Biochemist: The target is a homing endonuclease LAGLIDADG domain-containing protein from Micromonosporaceae.

Target sequence: MQSYGVHWPCLLPQHGPGKKHERPIVLTDWQREIVAAHPGDFVRGLFHSDGCRVANRVTVRGRAYVYPRYMFSNESADIMGLCQWALDLLGVSWRMNRRNSLSVARREAVAALDRHVGPKS

Starting minibinder: SQEQREFLEALYDVAEDAKDKVENEGLSVREMEDHVILIVNLGMNIKDAESAAKLDALYKAYQAEEVPDSGAKQKALNFINGLMQIVREALAQ

Predicted structure:
């Protein structure tokens, strides 16, 4: 029945690698309720798809300091907005670094996100 | 606390290094932006609420400022100098 669940890939003039990701992504009310009930699972999916855990490395007085952070990169403003919304539901602080790039860099926020996404241990 | 003081000293040293590179190494606009992004992300771990609020305001102003490429160096230096001042004030407490 819902083999594709998609309407019309009528974005063909705009299509190319990633063009489908430029379509508006609007959740229905019931989809939003499901995400709101399971924001950790939603964020896990987002970060497994378009995110990564990285380390900022600095050297001070010959000592190396490593400060972990999560990055999430996506060209869709709708997907980025959903990411921000789900992080807000989890109480995870975030910051936009570029139009298409979000970071979670506060230590407590990284630890909270680890509980849902998991470090790649 | 002593841990926060050591972190602030490290953050100051990193910002000072970034300032020197931006001033002296002929960096591209992207490279200068990357230095700003690095130090603001490190700065998210400032625990002092007043200092954290000042950094948030500084970065929002930085992001909102639109400059041609010829102004990118001064834009980056204004941010780095502002962050260094926030850290100096926090260390003086």
């Amino acid at each position: 029945m819902q083999s594709y669940g998609v309407h019309w890939p009528c974005l063909l003039p705009q299509h190319g690698p990633g063009k489908k990701h430029e379509r508006p992504i609007v959740l229905t009310d019931w989809q939003r309720e499901i995400v709101a009930a399971h924001p950790g699972d939603f964020v896990r999916g987002l970060f497994h798809s378009d995110g990564c855990r990285v380390a900022n490395r600095v050297t001070v007085r010959g000592r190396a300091y490593v400060y972990p952070r999560y990055m999430f990169s996506n060209e869709s403003a709708d997907i980025m907005g959903l990411c921000q919304w789900a992080l807000d539901l989890l109480g995870v602080s975030w910051r936009m670094n570029r139009r298409n790039s979000l970071s979670v860099a506060r230590r407590e926020a990284v630890a909270a996100l680890d509980r849902h996404v998991g470090p790649k241990s | 606390s002593q841990e926060q003081r050591e972190f602030l000293e490290a953050l100051y040293d990193v910002a000072e290094d970034a300032k020197d590179k931006v001033e002296n190494e002929g960096l591209s606009v992207r490279e200068m932006e990357d230095h700003v992004i690095l130090i603001v992300n490190l700065g998210m771990n400032i625990k002092d609420a007043e200092s954290a609020a000042k950094l948030d305001a500084l970065y929002k102003a930085y992001q909102a400022e639109e400059v041609p490429d010829s102004g990118a160096k001064q834009k980056a230096l204004n941010f780095i100098n502002g962050l260094m001042q926030i850290v100096r004030e926090a260390l003086a407490q």

Structural biologist: All structures and outcomes here are computed predictions, so real binding may differ.

Biochemist: What does I37V do in the binder's second helix?

Structural biologist: The modelled interface deteriorates. Isoleucine rests against the target's N97 and R98, while valine, one carbon shorter, reaches only N97. The extra reach probably matters, and the starting design remains the current lead.

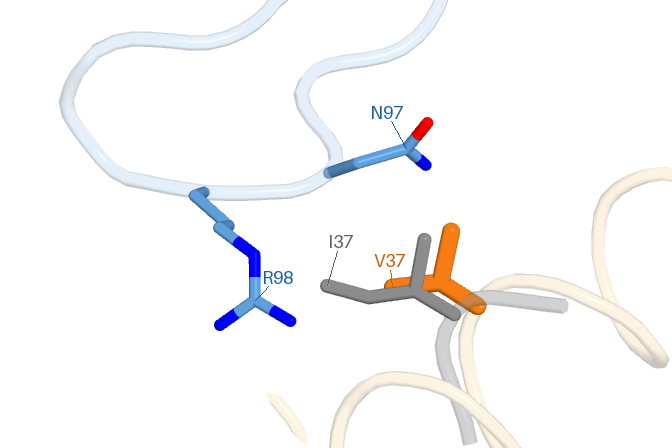
I37V beside target N97 and R98, with the old side chain gray, the new one orange and target residues blue. In every panel, a dashed line is a polar contact in that particular model; the text counts only contacts that most of the models share.

Biochemist: What about D17E/K47L/A49D/Y59F?

Structural biologist: The modelled interface improves, making this the current lead. In the binder's loop, L47 removes a positive charge near target R106 and hydrogen-bonds to it through the backbone, though the lysine's salt bridge to target E108 goes. Binder D49 adds a salt bridge to R106. F59 keeps the tyrosine's contact with target R95, and E17 only grazes target T59. Better charge matching around R106 is a plausible cause, but no mutation can be credited alone.

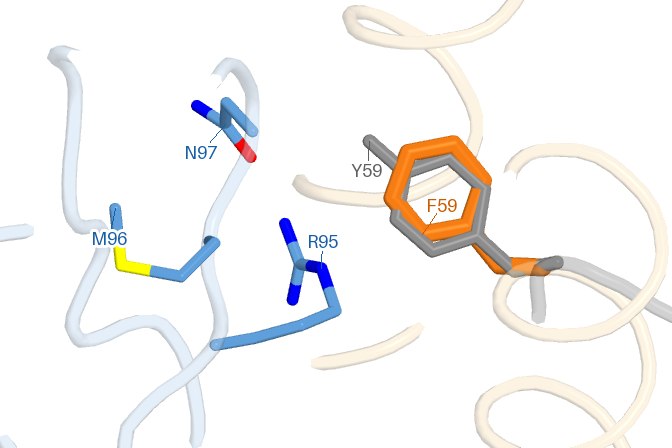
Y59F with target R95, M96 and N97.

Biochemist: How does D34E/I37T/V40D/Q63W fare?

Structural biologist: The modelled interface deteriorates sharply, so the current lead stays. Binder E34 loses the salt bridge to target R98, and T37 gives up contact with target N97 and R98. W63 lies against those two residues but forfeits glutamine's hydrogen bonds to the target backbone. D40 gains a salt bridge to target R95, evidently too little to offset the combined changes.

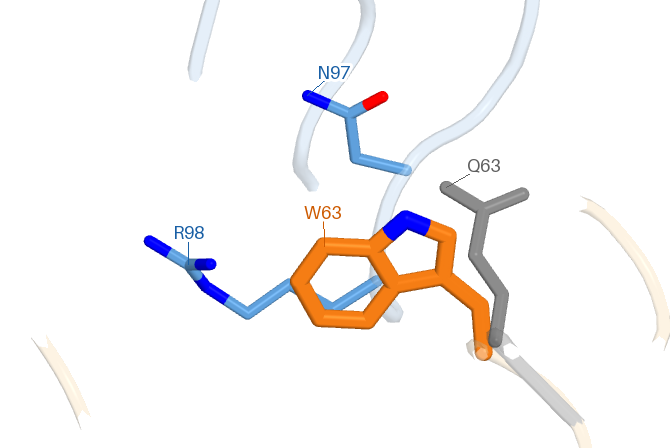
Q63W near target N97 and R98, with the old binder laid onto the new pose.

Biochemist: And D48Q, in the binder's loop?

Structural biologist: Here the modelled interface deteriorates, and the mutation is dropped. Aspartate only brushes target R106, and glutamine only brushes target R107. However, binder M44 and L47 both lose their backbone hydrogen bonds to R106, suggesting that aspartate helps position the loop.

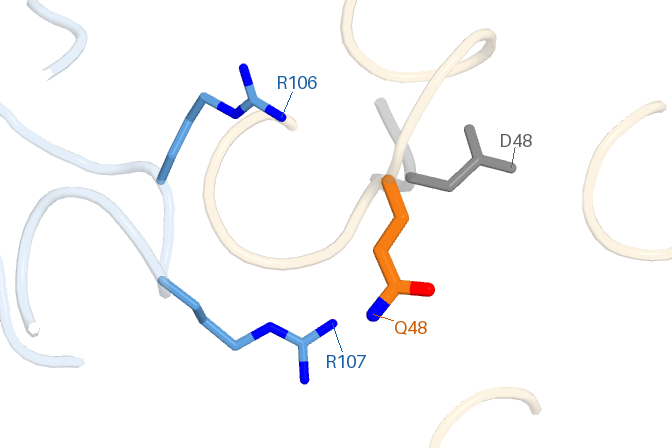
D48Q with target R106 and R107.

Biochemist: What happens with F7H in the first helix?

Structural biologist: It improves the modelled interface and joins the current lead. Phenylalanine contacts target Y65. Histidine keeps that contact and also meets target Y67, forming a hydrogen bond. A ring with polar nitrogens may suit these tyrosines better than a purely hydrocarbon one.

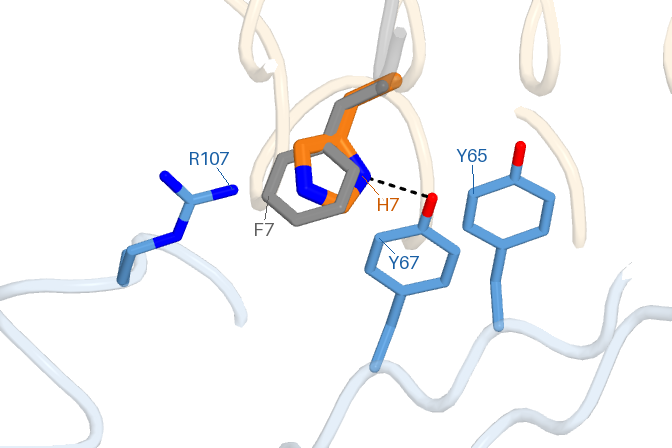
F7H with target Y65, Y67 and R107.

Biochemist: And E6Y, next door?

Structural biologist: The modelled interface is essentially unchanged, so E6 stays. A salt bridge to target R63 gives way to ring contacts with R63 and its neighbour Y65, apparently an even trade.

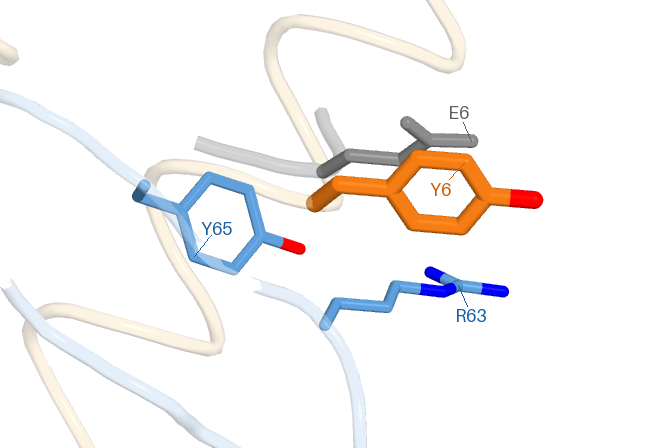
E6Y with target R63 and Y65.

Biochemist: What does V40W do?

Structural biologist: It leaves the modelled interface about level and is not kept. Valine hardly reaches target R95, whereas tryptophan spreads across target R95, M96 and N97. Binder M44 meanwhile loses contact with target A105. There seems to be room for bulk, but no reward for it.

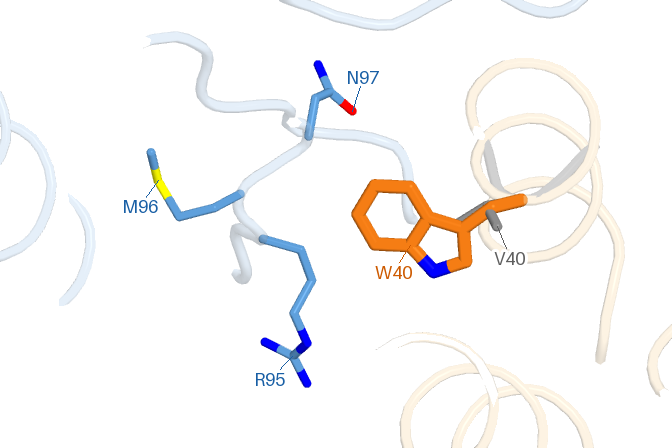
V40W with target R95, M96 and N97.

Biochemist: How about H7F/L38E/N45Q/L47F?

Structural biologist: With that set, the modelled interface deteriorates, and the current lead stands. Binder F7 cannot make histidine's hydrogen bond to target Y67, and E38 loses leucine's contact with target N56. Q45 shifts a hydrogen bond from the backbone of target A105 to that of Y67, while F47 retains the backbone bond to target R106. Reversing the helpful F7H probably contributes, though the causes cannot be separated.

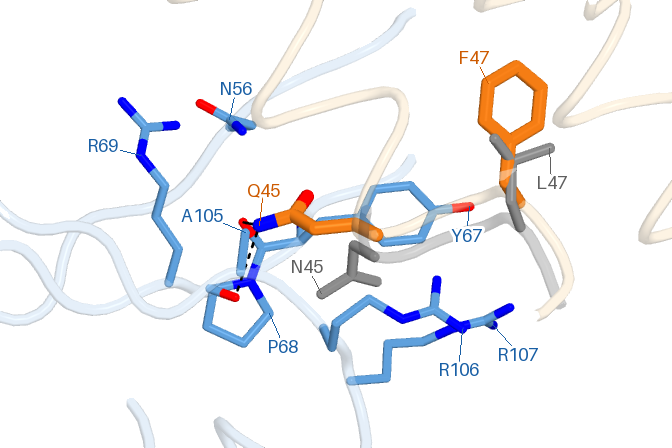
N45Q and L47F with target residues including Y67, P68, A105 and R106.

Biochemist: What comes of N41Q?

Structural biologist: The modelled interface holds steady, and N41 stays. Both amides lie against target R69, but the longer glutamine loses the hydrogen bonds to target R95 and S103. The contacts don't explain why that costs so little.

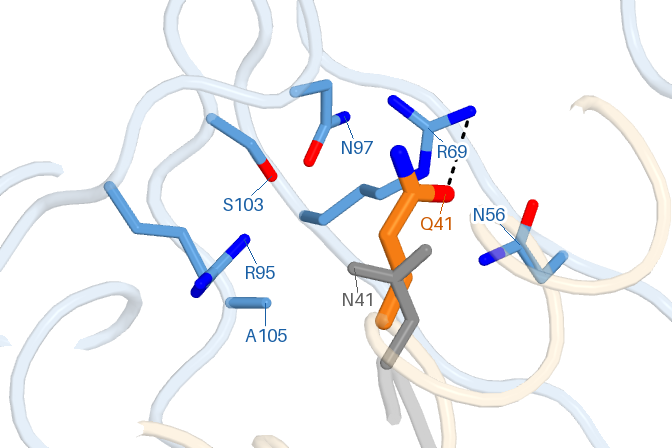
N41Q with target residues including R69, R95 and S103.

Biochemist: And L47Y?

Structural biologist: The modelled interface deteriorates, so L47 remains. Tyrosine leans against target R106, but the backbone hydrogen bond to it disappears, and binder N45 loses its contacts with target Y67 and P68. Phenylalanine kept the R106 bond in the earlier combination, so an aromatic ring alone seems insufficient to explain the disruption.

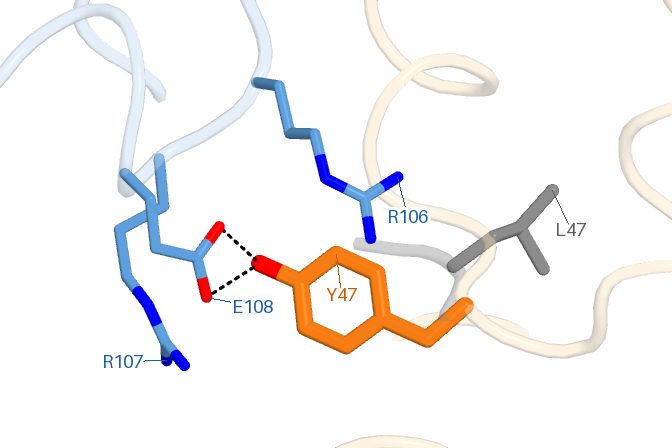
L47Y with target R106, R107 and E108.

Biochemist: What about L42Y in the second helix?

Structural biologist: There is no real change in the modelled interface, and leucine stays. It contacts target N56 and Y67, whereas tyrosine contacts V58 and Y67 and adds a backbone hydrogen bond to the latter. Binder H7 loses its hold on Y67, perhaps cancelling the gain.

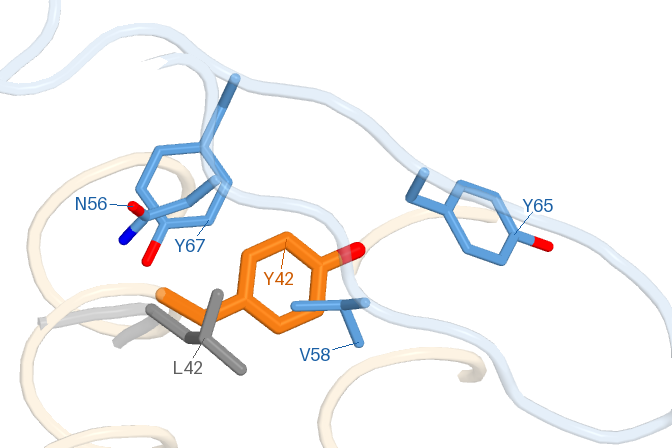
L42Y with target N56, V58, Y65 and Y67.

Biochemist: How does Q63E in the third helix compare?

Structural biologist: The modelled interface comes out about the same, so Q63 is retained. Glutamine hydrogen-bonds to the backbone of target M96 and N97. Glutamate, lacking a side-chain donor, merely skims them, which suggests those bonds are dispensable here.

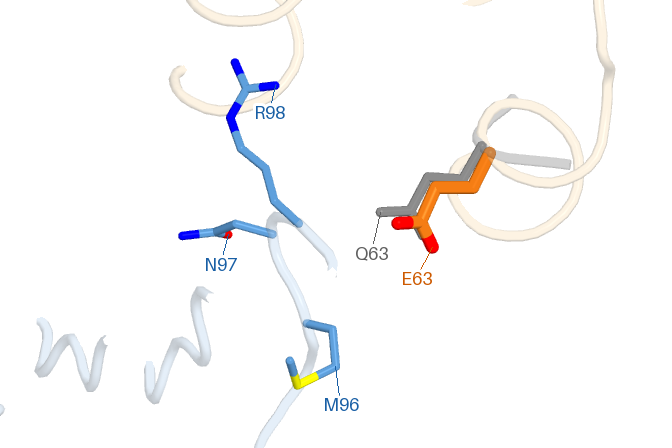
Q63E with target M96, N97 and R98.

Biochemist: What does D48V give?

Structural biologist: The modelled interface deteriorates, and D48 stays. Valine makes no lasting target contact. As with glutamine, binder M44 and L47 lose their backbone bonds to target R106, and now binder D49 loses its salt bridge too. Both replacements point to an indirect role for aspartate, perhaps through loop shape or charge.

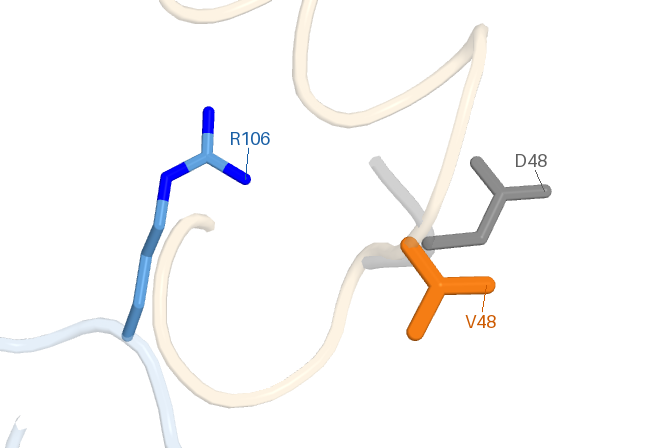
D48V with target R106.

Biochemist: And Q4F/E9N/R30A/D56E?

Structural biologist: Together they make little difference to the modelled interface, and none is kept. Binder F4 and N9 lose only glancing contacts. A30 removes both a contact and a like-charge pairing with target R98, while the longer E56 forms a salt bridge to target R95. Small gains and losses may balance.

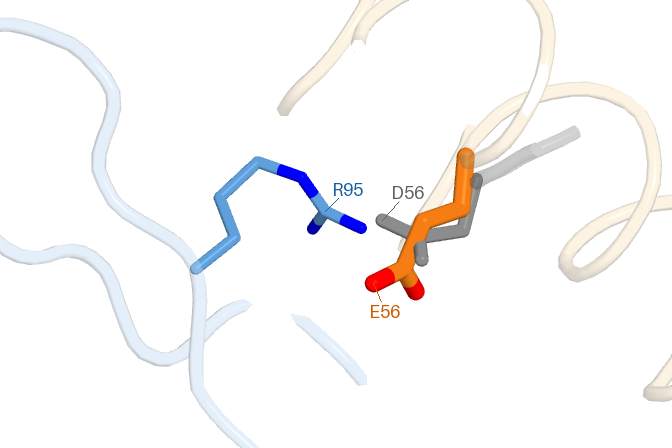
D56E with target R95.

Biochemist: What happens with H7F/N45Q/L47F/F59W?

Structural biologist: The modelled interface deteriorates severely, leaving the current lead in place. Binder F7 again lacks the hydrogen bond to target Y67. Q45 adds one to target N56, and F47 keeps its backbone bond to target R106. W59 leaves target R95 for M96 and N97. Three mutations recur from an earlier unfavorable set, but the contacts don't explain the size of this drop.

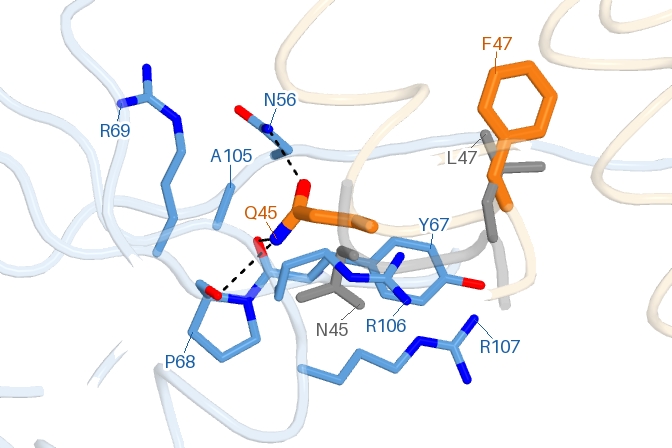
N45Q and L47F with target residues including N56, Y67, P68 and R106.

Biochemist: How does A10F in the first helix fare?

Structural biologist: The modelled interface improves, and this becomes the current lead. Alanine touches only target Y65, but phenylalanine spans V58, V60, R63, A64 and Y65 on the target's strands. Binder D13 also gains a salt bridge to R63. Covering this largely nonpolar patch probably outweighs binder H7 losing its contact and hydrogen bond with target Y67.

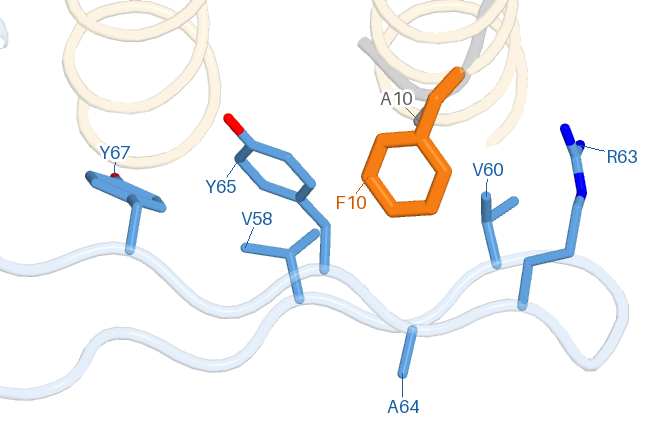
A10F with target V58, V60, R63, A64, Y65 and Y67.

Biochemist: And E33Y in the second helix?

Structural biologist: The modelled interface neither improves nor deteriorates appreciably, so E33 stays. Tyrosine replaces the salt bridge to target R98 with ring contact and a hydrogen bond to the backbone of target N97. Binder I37 loses contact with R98, so the exchange looks roughly even.

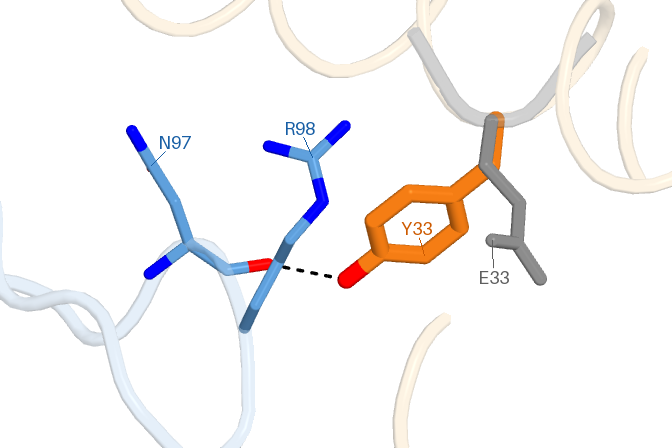
E33Y with target N97 and R98.

Biochemist: What about M44Y?

Structural biologist: Little changes in the modelled interface, and methionine remains. Tyrosine loses contact with target A105 but still lies against target R95 and R106 and keeps the backbone bond to R106. Either side chain seems able to cover these arginines.

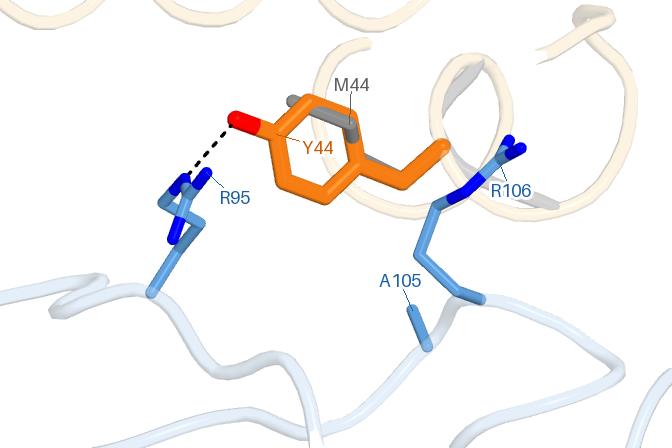
M44Y with target R95, A105 and R106.

Biochemist: What does H7F/E17K/E33R/L42R do?

Structural biologist: The modelled interface deteriorates drastically, and the set is discarded. The binder has no reliably predicted placement, so new contacts cannot be read. In the current lead, H7 hydrogen-bonds to target R107, E17 touches target V60, E33 pairs with target R98, and L42 sits against target Y65 and Y67. Adding three positive charges opposite an arginine-rich surface plausibly causes repulsion, though no single mutation can be blamed.

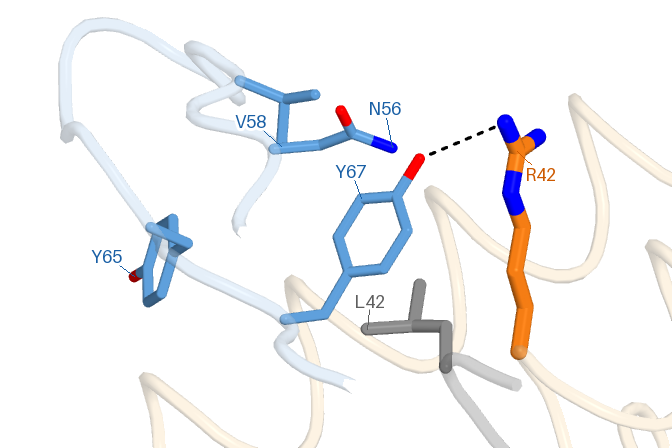
L42R with target N56, V58, Y65 and Y67.

Biochemist: Which design is best overall?

Structural biologist: The one carrying F7H/A10F/D17E/K47L/A49D/Y59F. Its modelled interface is confidently predicted and greatly improved over the start.

Final minibinder: SQEQREHLEFLYDVAEEAKDKVENEGLSVREMEDHVILIVNLGMNILDDESAAKLDALFKAYQAEEVPDSGAKQKALNFINGLMQIVREALAQ

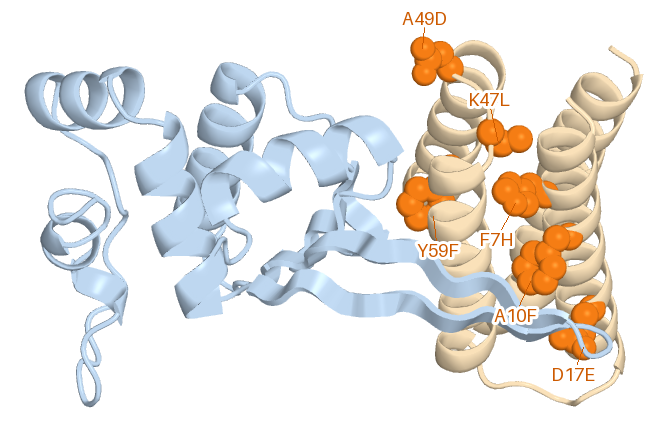
The final complex, with the target pale blue, the binder pale orange and side chains that differ from the start as orange spheres.

Biochemist: So what does this target want from a binder?

Structural biologist: The predictions favor nonpolar cover for its strands, with acidic partners for the surrounding arginines. On the binder's first helix, that means a large aromatic at position 10 over target V58, V60 and Y65, and a polar ring, histidine, at 7. Binder D13 and E16 pair with target R61.

On the second helix, isoleucine is preferred to valine at 37, reaching target N97 and R98, with binder E33 and D34 supplying negative charge nearby. Binder L42 and M44 provide nonpolar contact, with tyrosine tolerated at either, while N41 and N45 supply hydrogen bonds. Around target R106, the favored binder arrangement is L47, D48 and D49, which preserves the backbone bonds and a salt bridge.

The predictions argue against shortening binder I37, replacing D48, putting tyrosine at 47 or adding several positive charges to this face. Extra bulk helps at binder position 10, but brings no predicted gain at 6, 33, 40, 42 or 44.